The surface this nanobody covers has three parts: an extended N-terminal stretch carrying arginines, a hydrophobic patch around a tryptophan, and a helix with glutamates at one end and a lysine toward the other. It belongs to a PadR N-terminal domain-containing transcription regulator from Actinomycetes. All structures and binding effects described here are computed, not measured.

Target sequence: MERLSRLTPATIDVLKVLVAAEDPVWGLQIVKTTSRPSGSVYPILDRLESLGWVSSAWEDETPRHGARRRYYQLHEEARELAVAAITTFENKQALGHSPRMRPVGLAGA

Starting nanobody, numbered sequentially along its chain: DVQLVESGGGLVQAGGSLRLSCAASGFTGDDLAMYWGRQAPGKGREWVSFILEINGSTAYASSVKGRFTISRDNAKNTLYLQMNNLKPEDTALYYCAKLYISDDDELEASWGQGTQVTVSS

In silico complex, binder last:
Amino acid sequence: MERLSRLTPATIDVLKVLVAAEDPVWGLQIVKTTSRPSGSVYPILDRLESLGWVSSAWEDETPRHGARRRYYQLHEEARELAVAAITTFENKQALGHSPRMRPVGLAGA
Amino acid sequence: DVQLVESGGGLVQAGGSLRLSCAASGFTGDDLAMYWGRQAPGKGREWVSFILEINGSTAYASSVKGRFTISRDNAKNTLYLQMNNLKPEDTALYYCAKLYISDDDELEASWGQGTQVTVSS
């Protein structure tokens, strides 16, 4: 079997930001919100885009100095898939002694 | 063991149609989706279409939307890709994949060896 992606805590954190967002999210904002290294976040976003879960676009030309921003958005049809992945990961974490996760729905809030 | 066997590829003139099939067997994980992907010469892999297992919702890459249709026959465990109005840029190795969560909590895909589609002018 060839593996397309790993469901890691970092991947789940990225998916949660994208599921919660109503608008495209700047890549560095995802890094900041997840508190994950950029060296982890951007490869995750690239993999999600190659799977068709996420689309990205560069901002239009801006008078702001610095590099143009790249924005990411969950594809609408992939929303249910992302939620299913998050839910499955967290349910298995509750049974399998995850290093980090509190069980979703089992622990209350 | 997961097996995926693609068929239906071939040589076709621009504007023509082909129907690809993917026979799937041997799955043991939590299934999420089935995919069609392709790899053209000199390009990386790209997704073409997927269909969700939970509700049958479909998605298409912008380059194929309106021309390609993904469907599934659950009784035969077979995935289809109807490709209409084919263009030379659709020339690629087409492969199907089944996306699932493995027992060791990894998002995994199983895919076949692919079927070649060649579209001539």

At the start, the binder's CDR3 loop runs along the target's N-terminal stretch, making backbone hydrogen bonds. Binder Y35, W47 and L99 gather around target L51, G52 and W53, while CDR2 rests on the helix near target E77, E80 and L81. Each variant is made from, and compared with, the best design so far, called the working design.

The first variant changes I to R at position 54 in CDR2, and predicted affinity increases greatly. The isoleucine has no stable contact, whereas the arginine lies against target E80. A long, positive side chain probably suits this acidic end of the helix. Although two CDR3 contacts lapse, the variant becomes the working design.

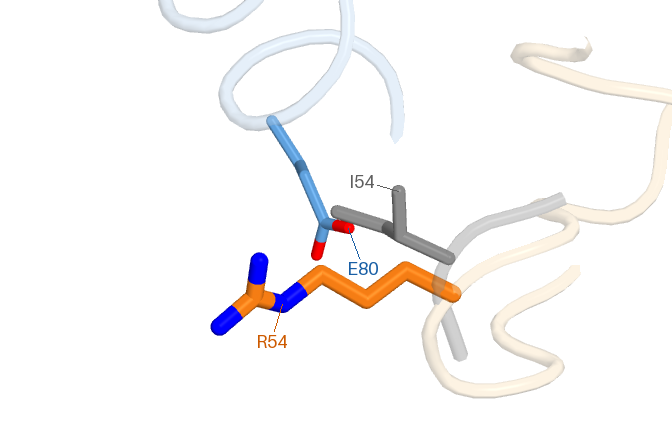
I to R at position 54 beside target E80, with the old side chain gray, the new one orange and the target blue. In every panel, a dashed line is a polar contact in that particular model; the text follows the consensus of the predictions, so the two can differ.

Combining F to L at position 50, Y to S at position 100 and E to R at position 108 is strongly disfavored by the calculation. In the working design, F50 covers target E77, A78 and L81, Y100 grazes target M1, and E108 rests on target M1 and R3. The variant cannot be placed reliably, so lost aromatic packing and repulsion from target R3 are only possible explanations.

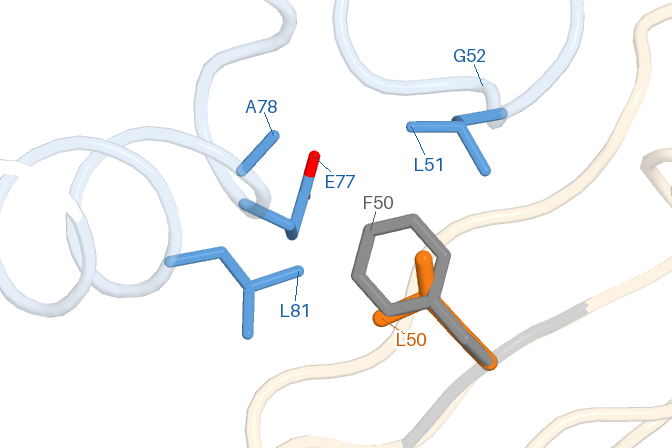
F to L at position 50, overlaid on the earlier pose with target L51, G52, E77, A78 and L81.

With D to N at position 105 and E to V at position 108, the binder is predicted to bind more tightly. Its N105 keeps the backbone hydrogen bond to target L7 and replaces a salt bridge to target K92 with a hydrogen bond. Binder V108 leaves target R3 but stays on M1, a suitable nonpolar partner. Binder Y35 and L107 also gain packing. Both mutations are carried forward, their separate effects unresolved.

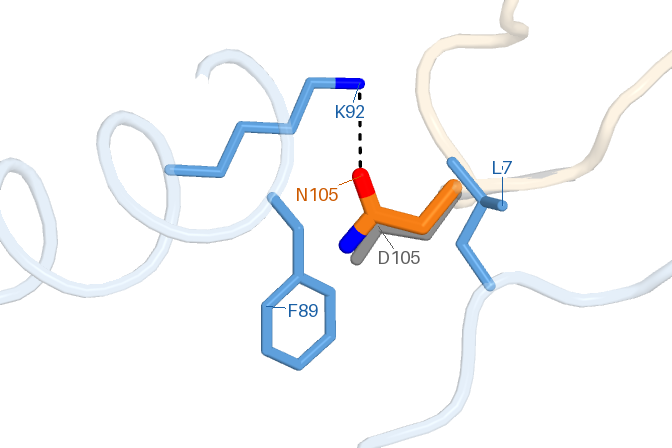
D to N at position 105 with target L7, F89 and K92.

Next come F to V at position 50 and N to D at position 105, and predicted affinity decreases sharply. Valine loses the phenylalanine's hold on the helix, and binder D105 trades target K92 for P99. The pose shifts, and binder Y35 loses its hydrogen bonds to target L51 and W53. Both smaller replacements at position 50 accompany large setbacks, suggesting that the ring helps seat the binder.

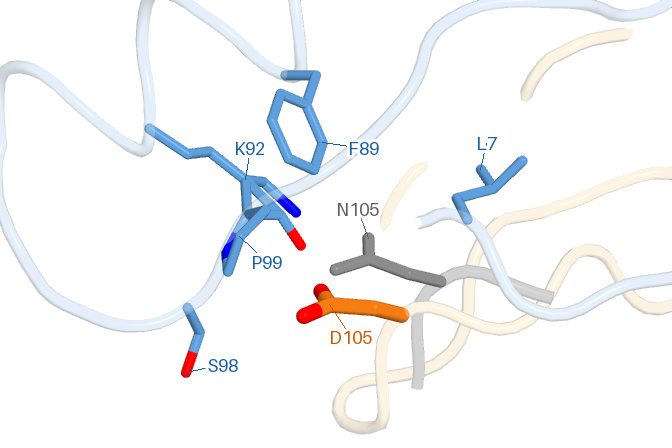
N to D at position 105 with target L7, F89, K92, S98 and P99.

Changing Y to F at position 35 and R to S at position 54 is predicted to be harmful. Phenylalanine lacks the hydroxyl that bonds to target W53 and the backbone of target L51, and serine cannot replace the salt bridge that arginine now makes with target E80. Neither new residue keeps a stable contact, and binder W47 also lifts off the target. Either mutation could be responsible.

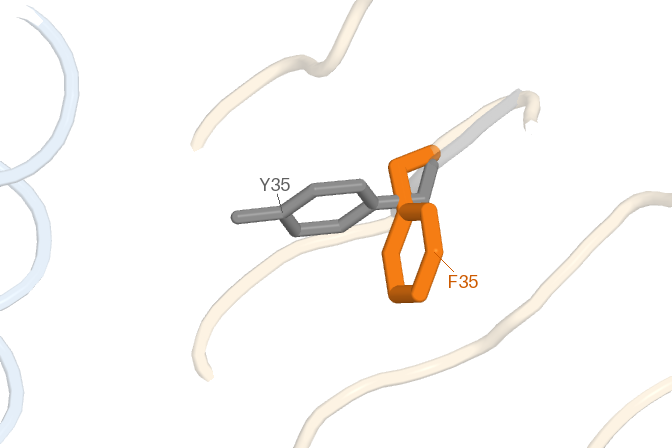
Y to F at position 35, with the old binder overlaid on the new pose.

A variant with G to F at position 29, Y to W at position 100 and N to D at position 105 is predicted to bind more weakly. Binder position 29 stays out of contact, W100 settles on target M1, and D105 forms a salt bridge with target K92. Binder L107 loses target L7, but the contacts otherwise offer little explanation.

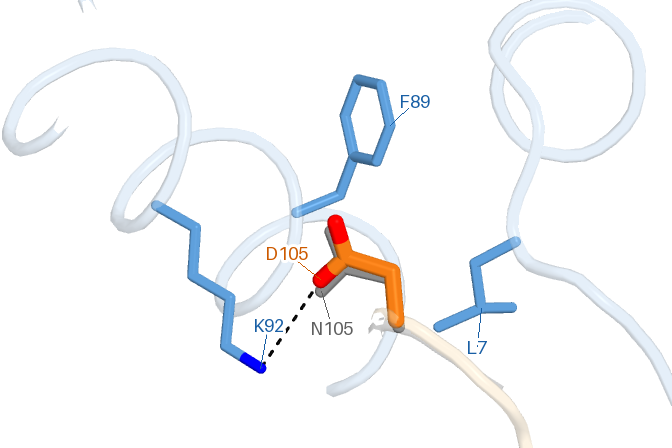
N to D at position 105 beside target L7, F89 and K92.

The pairing of L to Y at position 32 with D to E at position 103 is disfavored by the calculation. The larger tyrosine meets target A84 instead of L81, and the glutamate loses the aspartate's glancing contact with target K92. Binder L107 also comes away from target W53, which may loosen the hydrophobic center of the interface.

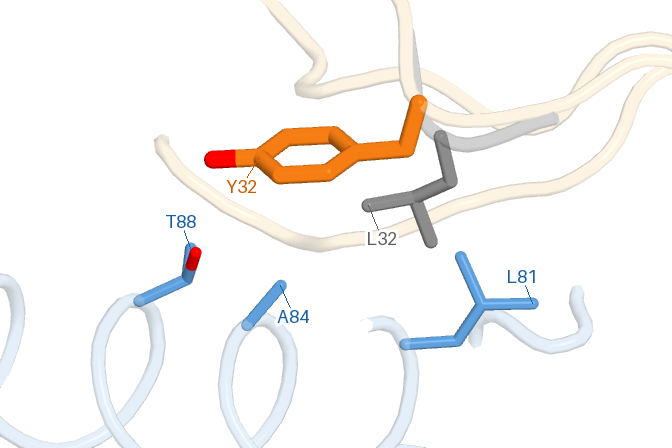
L to Y at position 32 with target L81, A84 and T88.

When R to F at position 54 joins D to S at position 103 and N to G at position 105, predicted affinity decreases steeply. No dependable pose emerges. The mutations remove the side chains that bond to target E80 and K92, and glycine may make CDR3 too flexible, but these explanations rest on the old contacts alone.

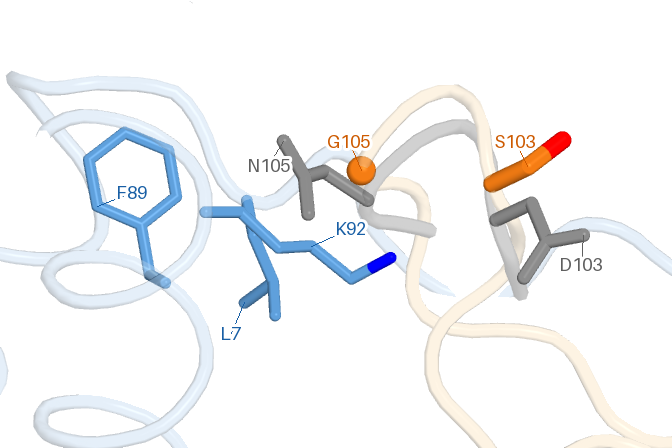
N to G at position 105 and D to S at position 103, with target L7, F89 and K92.

Together, L to V at position 52, Y to W at position 100 and E to D at position 106 are predicted to be helpful. Valine preserves the packing against target E80 and L81, and the broader tryptophan covers target M1, which tyrosine only brushes. Aspartate, though shorter, retains the salt bridges to target R3 and R6. Binder A33, S57 and V108 gain contacts with target L81, E77 and E2, respectively, suggesting a closer overall fit. All three mutations enter the working design.

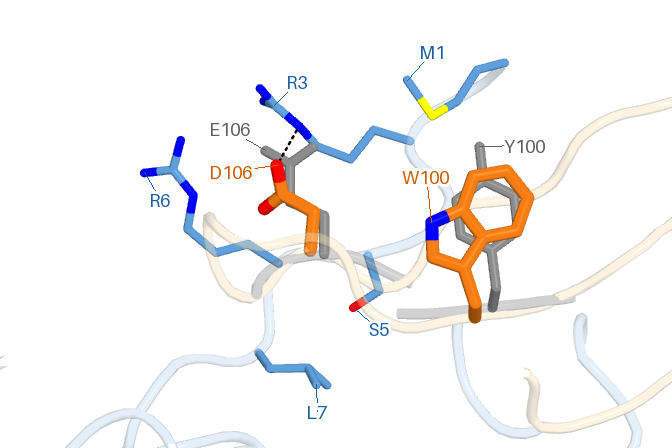
E to D at position 106 and Y to W at position 100, with target M1, R3, S5, R6 and L7.

The single mutation A to K at position 59 is predicted to be very harmful. Alanine sits against target E77, whereas lysine only skims E77 and E80 despite their opposite charge. Binder Y35 loses its hold on target L51, and new contacts appear farther along the helix. The site probably lacks room for a long side chain, so the binder is displaced.

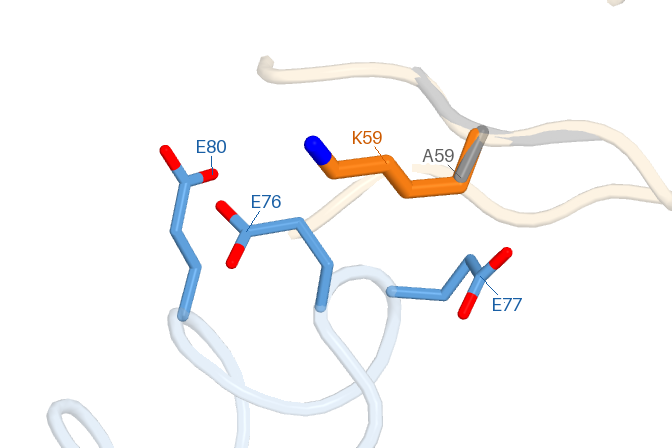
A to K at position 59 near target E76, E77 and E80, with the old binder overlaid on the new pose.

Another variant carries Y to I at position 35, S to I at position 57 and D to G at position 106, and is predicted to bind far more weakly. Binder I35 loses the hydrogen bonds to target L51 and W53, I57 moves from target E77 to E80, and G106 gives up the salt bridges to target R3 and R6. Removing polar anchors in two regions at once plausibly explains the drop.

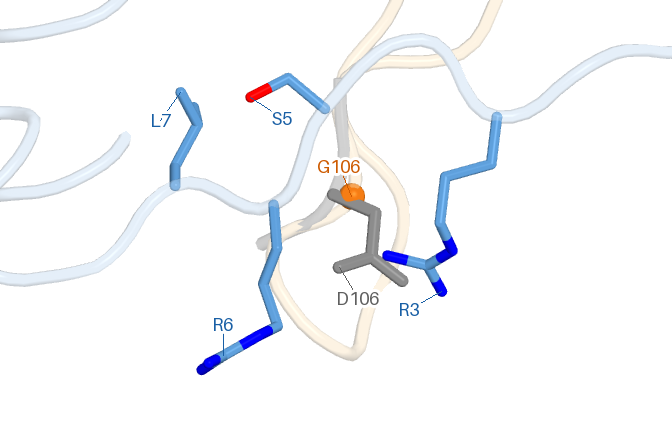
D to G at position 106 with target R3, S5, R6 and L7.

Introducing L to F at position 99 and L to R at position 107 is heavily disfavored by the calculation. Both leucines lie against target W53 in the working design. The variant has no trustworthy pose, but extra bulk and a charge could each disrupt such close, nonpolar packing.

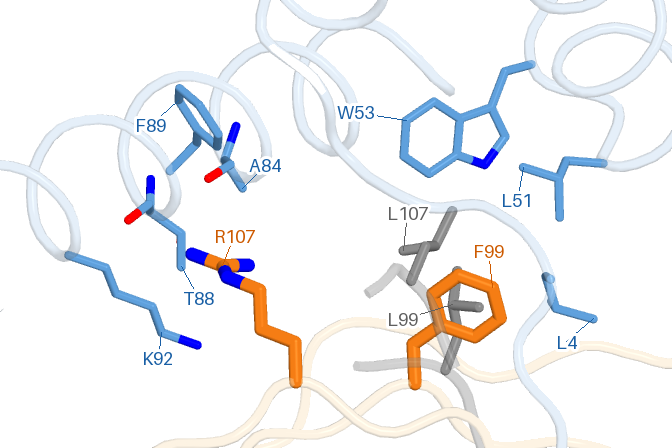
L to R at position 107 and L to F at position 99, overlaid on the earlier pose near target L4, L51, W53 and T88.

On its own, N to D at position 105 leaves predicted affinity essentially unchanged. The backbone bond to target L7 persists and a salt bridge to target K92 appears, while binder R54 loses packing on target E80. This suggests that the earlier setbacks involving this mutation owe more to its companions. The working design keeps N105.

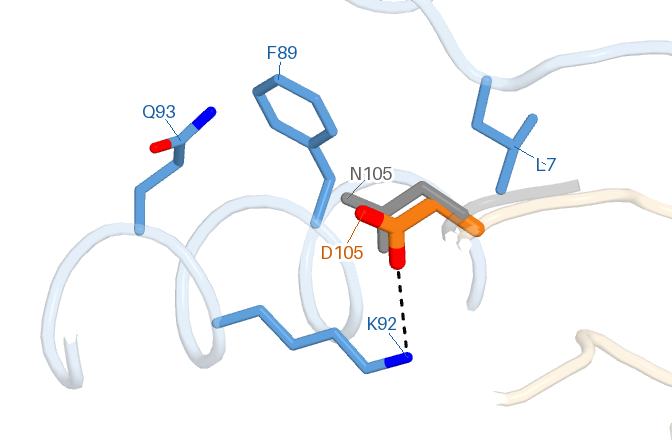
N to D at position 105 with target L7, F89, K92 and Q93.

Changing D to Y at position 103 is predicted to be harmless, with no clear gain. Aspartate only grazes target K92, and the tyrosine residue makes a backbone hydrogen bond with it. The ring finds no packing partner, which may explain the indifference. D103 stays in the working design.

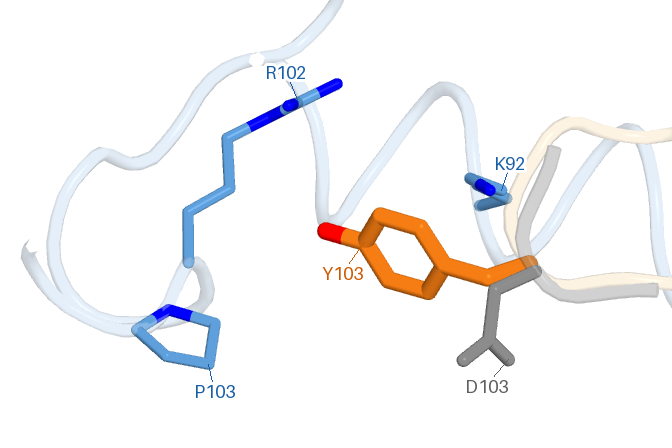
D to Y at position 103 with target K92, R102 and P103.

With L to I at position 32, S to E at position 102 and L to F at position 107, predicted affinity decreases greatly. Binder I32 rests on target L81, and E102 keeps a backbone bond to target K92. Binder F107 preserves its backbone pairing and contact with target W53, but exchanges packing on target S5 for L7 and A85. Binder I101 loses target A85, so the ring may be crowding its neighbor.

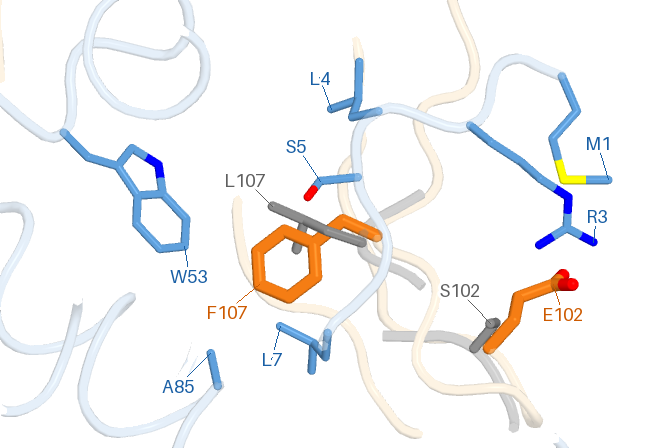
L to F at position 107 and S to E at position 102, near target L4, S5, L7, W53 and A85.

The combination of V to I at position 52, D to S at position 103 and N to G at position 105 is predicted to bind more weakly. Isoleucine keeps target L81 but loses E80. Glycine drops the backbone bond to target L7, and binder I101 leaves that residue too. A more flexible loop may hold this pairing poorly, though the glycine is never tested alone.

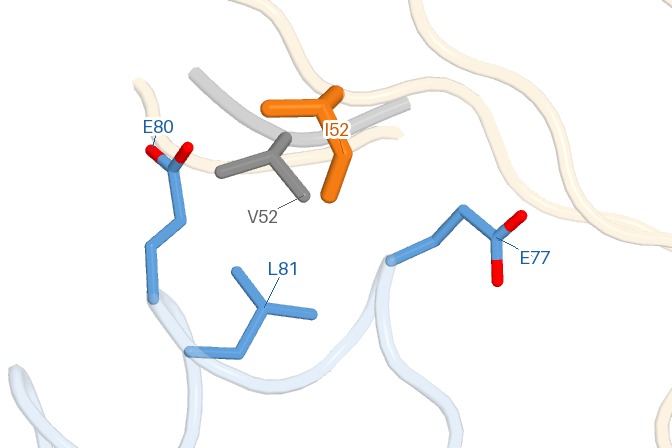
V to I at position 52 with target E77, E80 and L81.

The best design overall is the working design carrying V52, R54, W100, N105, D106 and V108. Its interface is modelled with confidence, and it is predicted to bind far more tightly than the starting nanobody.

Final sequence: DVQLVESGGGLVQAGGSLRLSCAASGFTGDDLAMYWGRQAPGKGREWVSFIVERNGSTAYASSVKGRFTISRDNAKNTLYLQMNNLKPEDTALYYCAKLWISDDNDLVASWGQGTQVTVSS

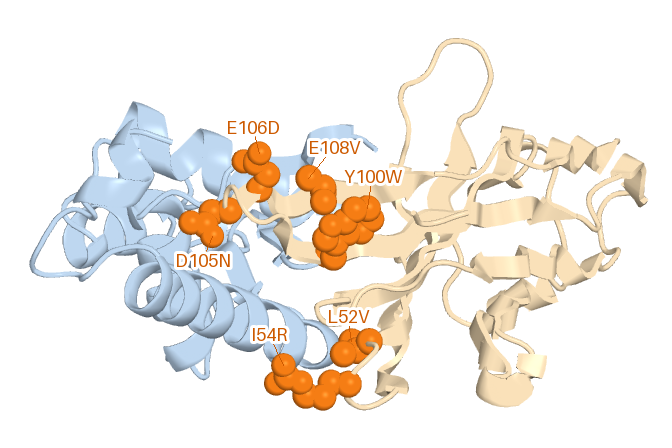
The final complex, with the target pale blue, the binder pale orange and the mutated side chains as orange spheres.

Along the target's helix, the predictions favor an arginine at binder position 54 facing target E80, the only gain traced to a single mutation. They also favor a small residue at position 59 and, judging from combined mutations, an aromatic ring at 50 and a compact hydrophobic side chain at 52. Around target L51 and W53, they favor a hydrogen-bonding tyrosine at binder position 35 and leucines at 99 and 107.

Along the target's N-terminal stretch, the favored designs keep CDR3's backbone pairing, an acid at position 106 for target R3 and R6, and nonpolar packing from positions 100 and 108 on target M1. Binder position 103 tolerates tyrosine, and 105 accepts asparagine or aspartate. The predictions argue against lysine at 59 and, less directly, against shrinking 50, removing the hydroxyl at 35, adding bulk or charge beside target W53, or placing glycine at 105 or 106.